Binder design against phosphoribosyl-ATP pyrophosphatase

The target is phosphoribosyl-ATP pyrophosphatase from Alphaproteobacteria.

Target sequence: MDTLSQLSQLIRARKNADPKQSYTAQLLQGSRGRATRKFGEEAVELVIASMEGSKEDIAEEAADVIYHLMVLMAHHDMSWESVCEVLEKRQHLSGLEEKAAREIKK

Starting minibinder sequence: GPETKEEKRGRQARARPIIPFLKRQKKSTQGLIKALEKEIAARGNKDEELKDNAKEAKKFLAFLERKIAEQKAKLN

Predicted complex (target, then binder):
């Protein structure tokens, strides 16, 4: 099992953990608005790190983005596998072709 | 030792484009807060999820203001 699958399982396992002992439990048992805000903050931090150019900072913020994205999915009671299904379906299409198809539907 | 002219120019060049990006996020977040407050009022303050969303959006706005200040400091 790869690192991302292991992380997803760990996060889901902490849904009912003691929030005084687990930050992940705090997020999962807290409001959806808070979990959403935390993801947004890490996305902004990654933009800043990318523009500042420190590879160590970029890797750290990217890891934080992935972690908080998985927490947000779990807060919605959605599996990480549901994201993987979308991505696997897209493997047979170029990103540009799929983007153009969505814009035509406007 | 003290910061060189080239190091200062690099620091400023990296910070300069980040500030407009953060200001666009601030403006967008202010619009979101206004929309949430309007919907909360329309529902008579009874929707706890909408009220929490507005509260958290205001915290996100405060975060953006801190990041703007940090980036502006890098221009000195």
């Amino acid at each position: 099992m790869d690192t991302l699958s292991q992380l997803s399982q760990l996060i889901r396992a902490r849904k009912n953990a003691d929030p005084k002992q687990s930050y992940t439990a705090q997020l999962l048992q807290g409001s959806r608005g808070r979990a959403t805000r935390k993801f947004g903050e890490e996305a902004v931090e990654l933009v800043i790190a990318s523009m500042e150019g420190s590879k160590e900072d970029i890797a750290e913020e990217a890891a934080d983005v992935i972690y908080h994205l998985m927490v947000l999915m779990a807060h919605h009671d959605m599996s990480w596998e549901s994201v993987c299904e979308v991505l696997e379906k897209r493997q047979h299409l170029s990103g540009l072709e799929e983007k153009a198809a969505r814009e035509i539907k406007k | 030792g003290p910061e060189t002219k080239e190091e200062k120019r690099g620091r400023q060049a990296r910070a300069r484009p980040i500030i407009p990006f953060l200001k666009r996020q601030k403006k967008s977040t202010q619009g979101l807060i206004k929309a949430l407050e309007k919907e909360i009022a329309a529902r008579g303050n009874k929707d706890e999820e909408l009220k929490d969303n507005a509260k958290e959006a205001k915290k996100f706005l405060a975060f953006l203001e801190r990041k703007i200040a940090e980036q502006k400091a890098k221009l000195n």

All structures and binding outcomes described here are computational predictions, and none comes from experiment.

The first design makes the replacements F21Y and E56D in the binder, and predicted binding is impaired. In the binder's first helix, tyrosine rests against target V47 as phenylalanine does. In the second helix, the shorter aspartate keeps the salt bridge to target R37 and adds a hydrogen bond to the backbone of target R34, but binder D52 loses its hydrogen bond to target S31. Either replacement could be responsible, and the starting design remains the parent.

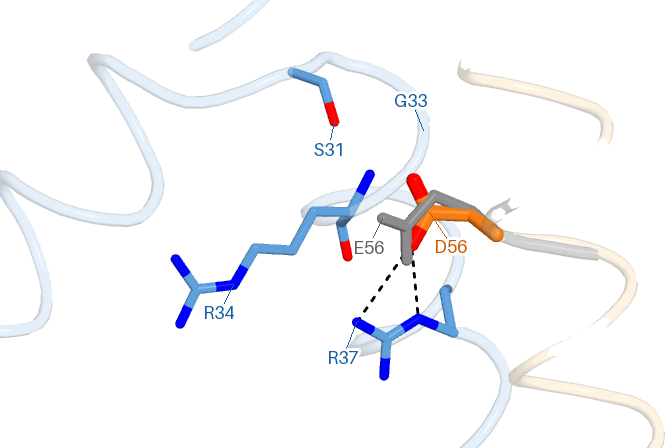
E56D beside target S31, G33, R34 and R37, with the old side chain in gray, the new one in orange and target residues in blue. In every panel, a dashed line is a polar contact in that particular model; the discussion ignores those that don't recur across predictions.

With E49Q and K59L, the binder is predicted to perform about like the parent. Position 49 only grazes target R32, whether charged or neutral. Leucine keeps the contact of K59 with target R37 while removing a close approach of like charges. Elsewhere, binder D52 gains a hydrogen bond to the backbone of target G33, and binder Q71 loses one to target E52. These changes may offset each other, and the parent is kept.

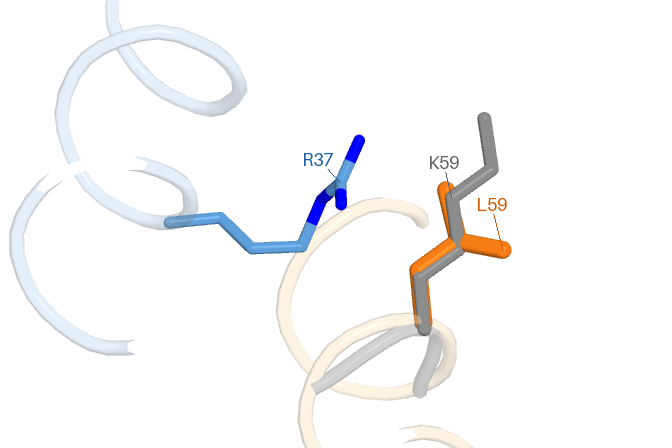
K59L beside target R37.

Combining E49W with E56L greatly impairs predicted binding. The design has no dependable bound structure, so only the parent's contacts can inform an explanation. There, binder E56 lies against target G33 and R34 and pairs with R37, a salt bridge that leucine cannot make. Losing it is a plausible cause, although the bulky tryptophan near target R32 may also interfere. Neither replacement is kept.

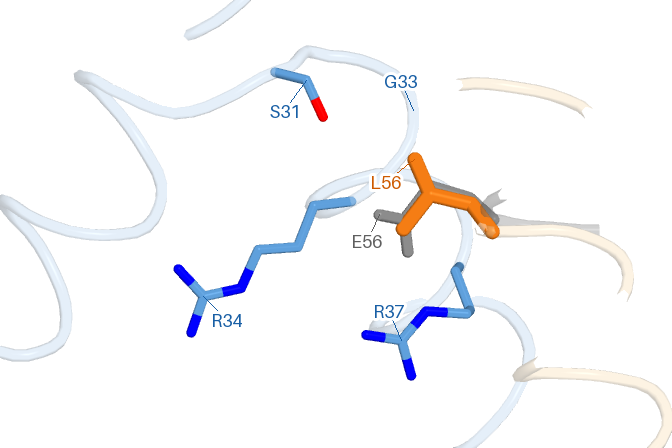
E56L beside target S31, G33, R34 and R37.

Under I18V and K59Q, predicted binding is essentially preserved. Valine, one carbon smaller than isoleucine, still reaches the nonpolar side chains of target I48 and M51. Glutamine stays against target R37 without the lysine's positive charge. Relieving that apparent repulsion again brings no net gain, which suggests that it costs little. The parent is unchanged.

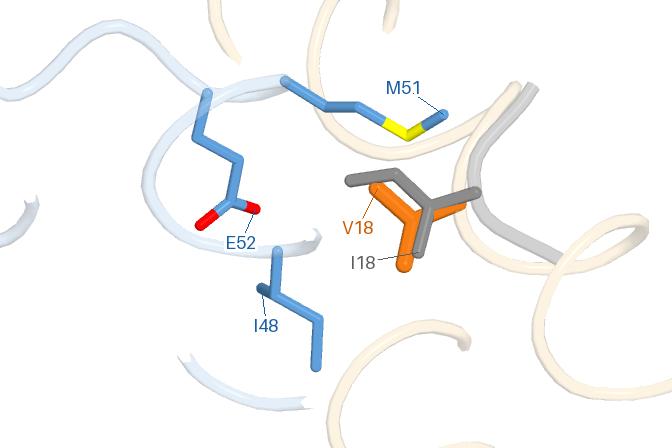
I18V beside target I48, M51 and E52.

The design carrying P17I and N53D is predicted to outperform the parent. In the first helix, proline has no lasting contact with the target, whereas isoleucine meets target M51. In the second, an asparagine that merely brushes target G33 gives way to an aspartate that forms a salt bridge with target R32. Binder E49 now pairs with R32 as well. Acidic groups suit this arginine, but the gain cannot be divided between the replacements. Both are carried forward in the new parent.

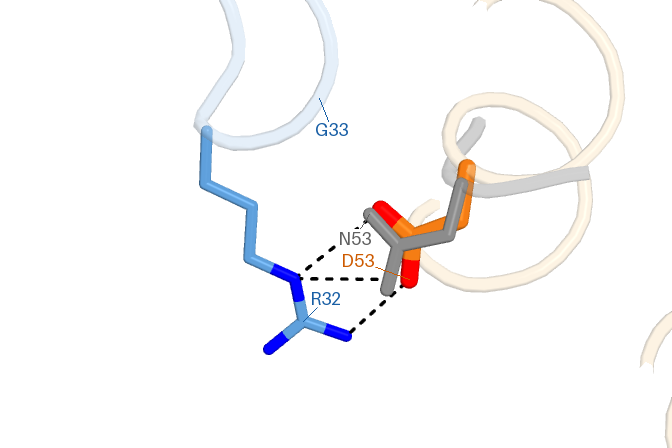
N53D beside target R32 and G33.

Introducing L22S and E56A sharply weakens predicted binding, and the binder cannot be placed reliably on the target. Alanine lacks the carboxylate with which E56 pairs with target R37. L22 makes only glancing contact with target V44 and I48, but a leucine can also help hold a binder's helices together, a role poorly suited to a small polar serine. Either loss could matter, and the parent stays.

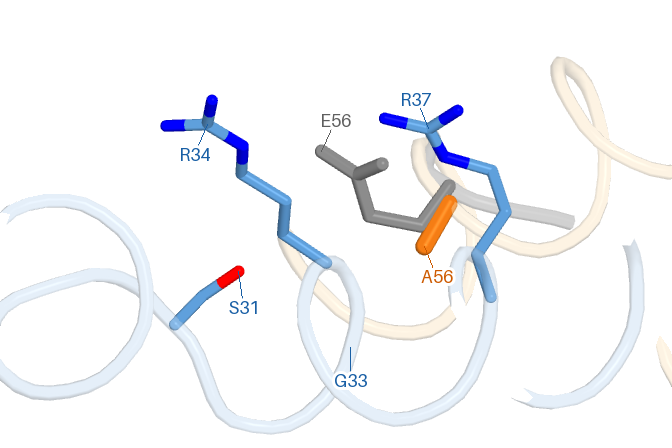
E56A beside target S31, G33, R34 and R37.

Under E56L and L64Y, predicted binding is severely impaired, again with no trustworthy model of the complex. The salt bridge from position 56 to target R37 is once more impossible. Binder L64 sits against target V44 in the parent, and a larger, more polar tyrosine may fit that spot badly. Since E56L also belongs to an earlier unfavorable pair, the result says little about tyrosine alone. The design is set aside.

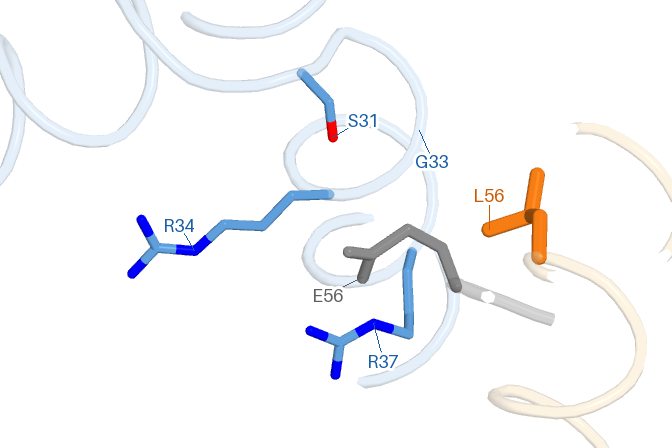
E56L beside target S31, G33, R34 and R37.

With F21M and F60Q, the binder is predicted to fall far below the parent. Methionine preserves the contact with target V47. The visible change is at position 60, where phenylalanine spreads across target R37, G40, E41 and V44, and glutamine reaches only R37. Glycine leaves room on a helix surface that a broad ring can fill, so the loss of this cover is the likelier explanation. The parent is retained.

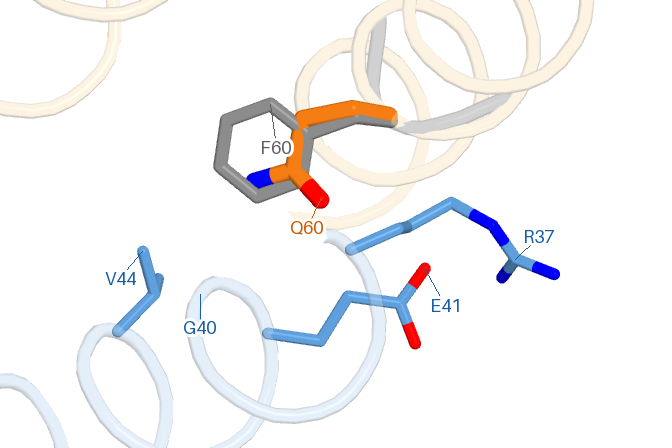
F60Q beside target R37, G40, E41 and V44.

Pairing E56D with F63W greatly reduces predicted binding and leaves the binder's placement uncertain. The parent's F63 lies over target E41, V44 and E45, where the larger ring system of tryptophan may not fit. Aspartate keeps the charge at position 56 but shortens its reach. It still pairs with target R37 in the first design, though that design also fares worse, so neither replacement can be cleared. Both are dropped.

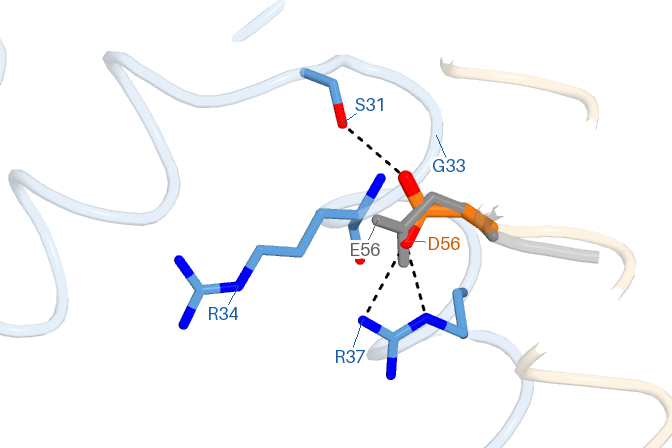
E56D beside target S31, G33, R34 and R37.

Under K59A and F63Y, predicted binding is much poorer, and no convincing bound arrangement emerges. Alanine removes most of the side chain that lies along target R37, a contact that leucine and glutamine both maintain. Tyrosine adds a hydroxyl to the ring that covers target E41, V44 and E45, and may be hard to accommodate there. The two effects cannot be separated, and the parent stands.

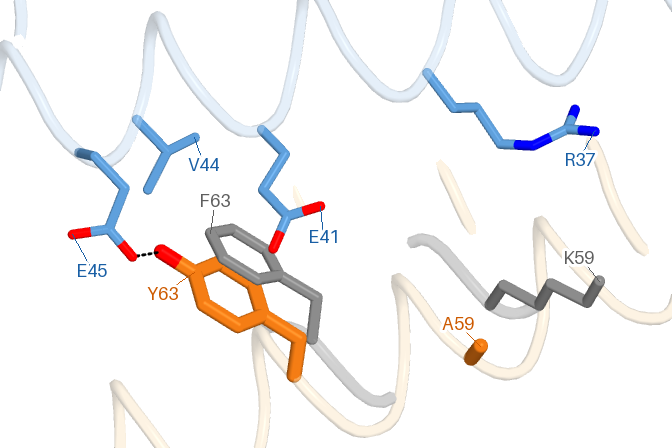
F63Y and K59A beside target R37, E41, V44 and E45.

The design with L22A and D52Y is predicted to do far worse than the parent. Alanine gives up the leucine's light touch on target V44 and I48, and tyrosine leans on target S31 without the aspartate's hydrogen bond. Binder L64 loses target V44, binder R14 trades contact with target E52 for a hydrogen bond to the backbone of target M51, and binder I18 picks up target E52. Such scattered changes suggest a shift in how the helices sit. The design is not pursued.

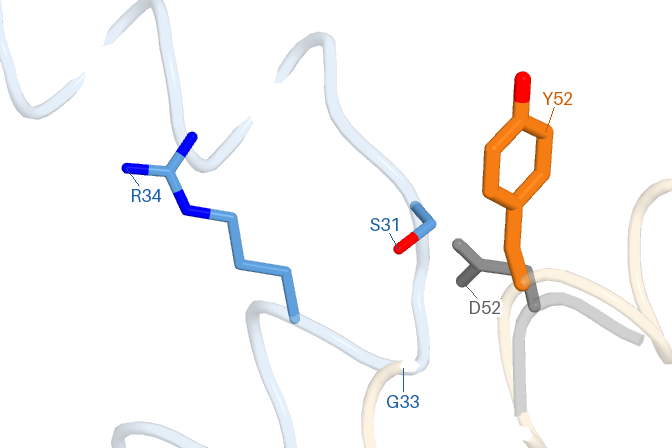
D52Y beside target S31, G33 and R34.

Making L22T and E49P together lowers predicted binding by a large margin. Threonine has no persistent contact with the target. Proline abolishes the salt bridge from position 49 to target R32 and, lacking a backbone amide hydrogen, may disturb the second helix. This is another poor result with a smaller residue at position 22, hinting that leucine matters more than its slight contacts imply, though each case includes a second replacement. The parent is kept.

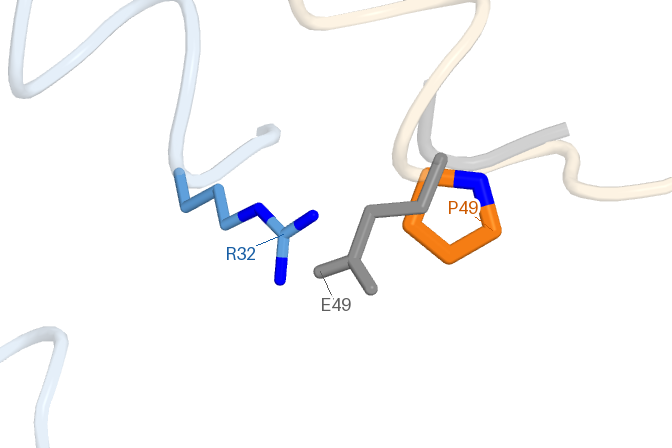
E49P beside target R32.

Under D52H and K67F, predicted binding is heavily impaired, and the modelled complex is too uncertain to read. In the parent, binder D52 hydrogen-bonds to target S31, while binder K67 pairs its charged tip with target E45 and also lies against target I48. Phenylalanine could supply nonpolar contact but not the salt bridge, and histidine may not reproduce the hydrogen bond. Neither replacement is adopted.

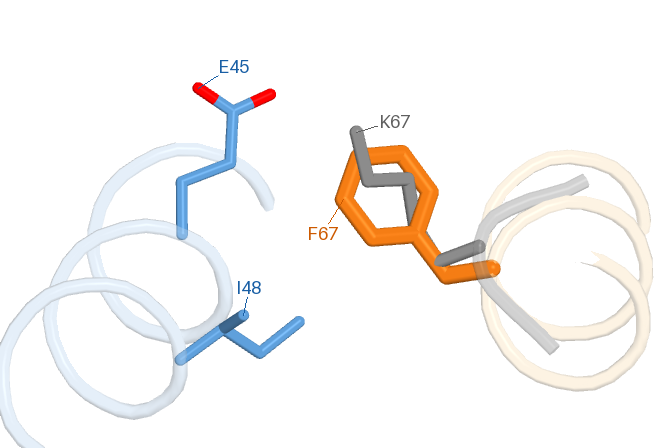
K67F beside target E45 and I48.

With E49K and F63L, the binder is predicted to trail the parent badly. Lysine still touches target R32, but a like charge now takes the place of a salt bridge. Leucine retains contact with target E41 while losing V44 and E45, so a nonpolar side chain does not necessarily match the coverage of the ring. Both losses plausibly contribute, and the parent is unchanged.

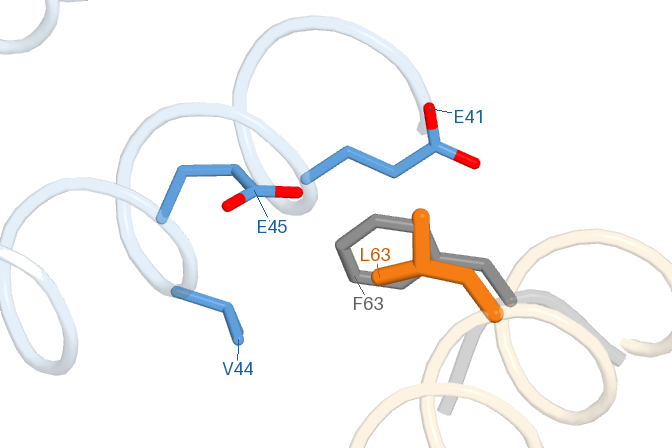
F63L beside target E41, V44 and E45.

Introducing F21D and F63E strongly impairs predicted binding, leaving no reliable bound structure. Both replacements exchange an aromatic ring for a carboxylate. Judging from the parent, aspartate would face the nonpolar target V47, and glutamate would lie next to the like charges of target E41 and E45. Removing a charge from water without giving it a partner is generally costly, which may explain the result. The parent stays.

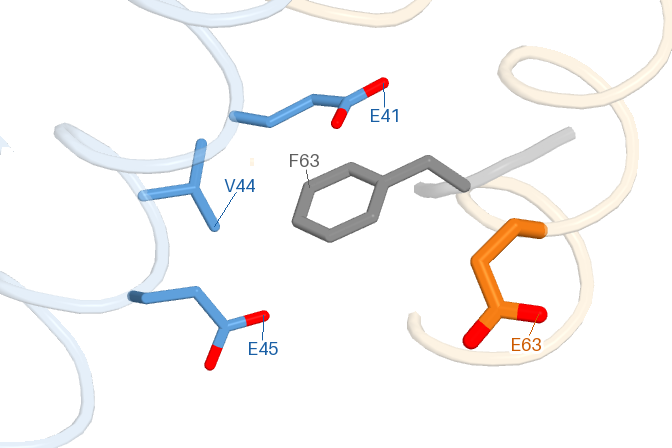
F63E beside target E41, V44 and E45.

Under I17N and P20A, predicted binding is improved. Asparagine only skims target M51, and position 20 has no sustained target contact before or after, although binder I18 gains contact with target E52. The contacts do not readily explain the gain. Removing a proline may allow a more regular first helix, but this is untested on its own. The isoleucine at position 17 is apparently dispensable in this setting. Both replacements pass into the new parent.

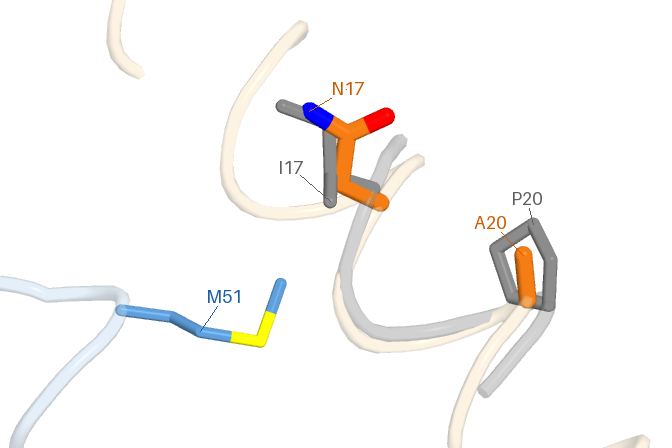
I17N and P20A beside target M51.

The design with D52E and E56D is predicted to underperform the parent by a wide margin. The longer glutamate at binder position 52 loses the hydrogen bond to target S31. Aspartate at position 56 takes over that bond, adds another to the backbone of target R34 and keeps the salt bridge to target R37. With charge conserved and these bonds present, the contacts do not account for so large a drop; side-chain length may matter at either position. The parent is retained.

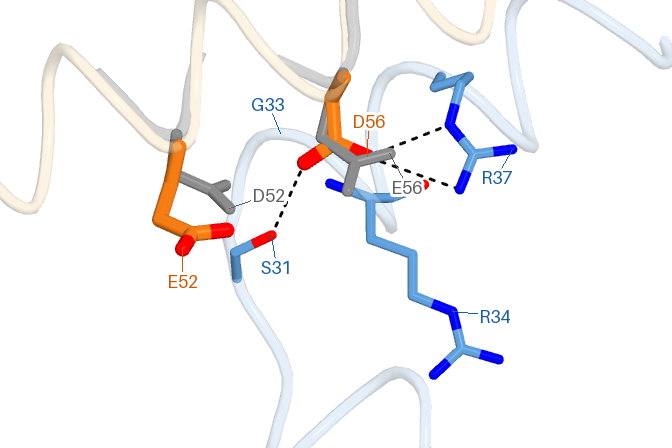
E56D and D52E beside target S31, G33, R34 and R37.

The best design overall differs from the start by P17N, P20A and N53D. It is predicted to bind far better than the starting design, and its interface is modelled with confidence.

Final sequence: GPETKEEKRGRQARARNIIAFLKRQKKSTQGLIKALEKEIAARGNKDEELKDDAKEAKKFLAFLERKIAEQKAKLN

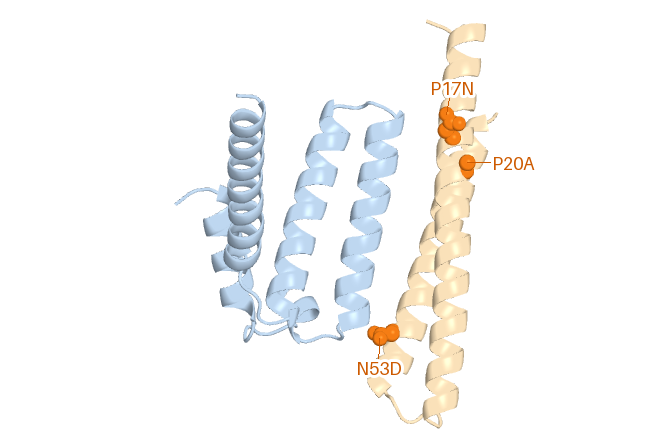
The whole final complex, with the target in pale blue, the binder in pale orange and the side chains that differ from the start as orange spheres.

The predictions favor a binder with a nonpolar center and complementary charges at either end, carried mostly by its second helix. At the center, binder F60 covers target R37, G40, E41 and V44, binder F63 covers target E41, V44 and E45, and binder L64 adds to the contact with V44. From the first helix, binder F21 meets target V47, and binder I18 meets target I48 and M51, where valine also appears tolerated.

At the target's basic end, the predictions favor acidic binder residues: E49 and D53 for target R32, E56 for target R37, and D52 for the hydrogen bond to target S31. At the acidic end, the best design pairs binder K67 with target E45, and binder Q71 and K74 with target E52, although the last two positions are never varied. Binder position 59 appears to accept lysine, leucine or glutamine, and asparagine at 17 with alanine at 20 is favored as a pair.

The changes to avoid are inferred from paired replacements, so each is provisional. The predictions disfavor designs that replace the phenylalanines at binder positions 21, 60 or 63, even with another aromatic residue where that is tried, or that shrink L22, enlarge L64, remove the charge of K67, or put lysine, proline or tryptophan at position 49. Every design that alters D52 or E56 also fares worse, including those that keep the negative charge, so the predictions favor preserving both the length and the charge of these side chains.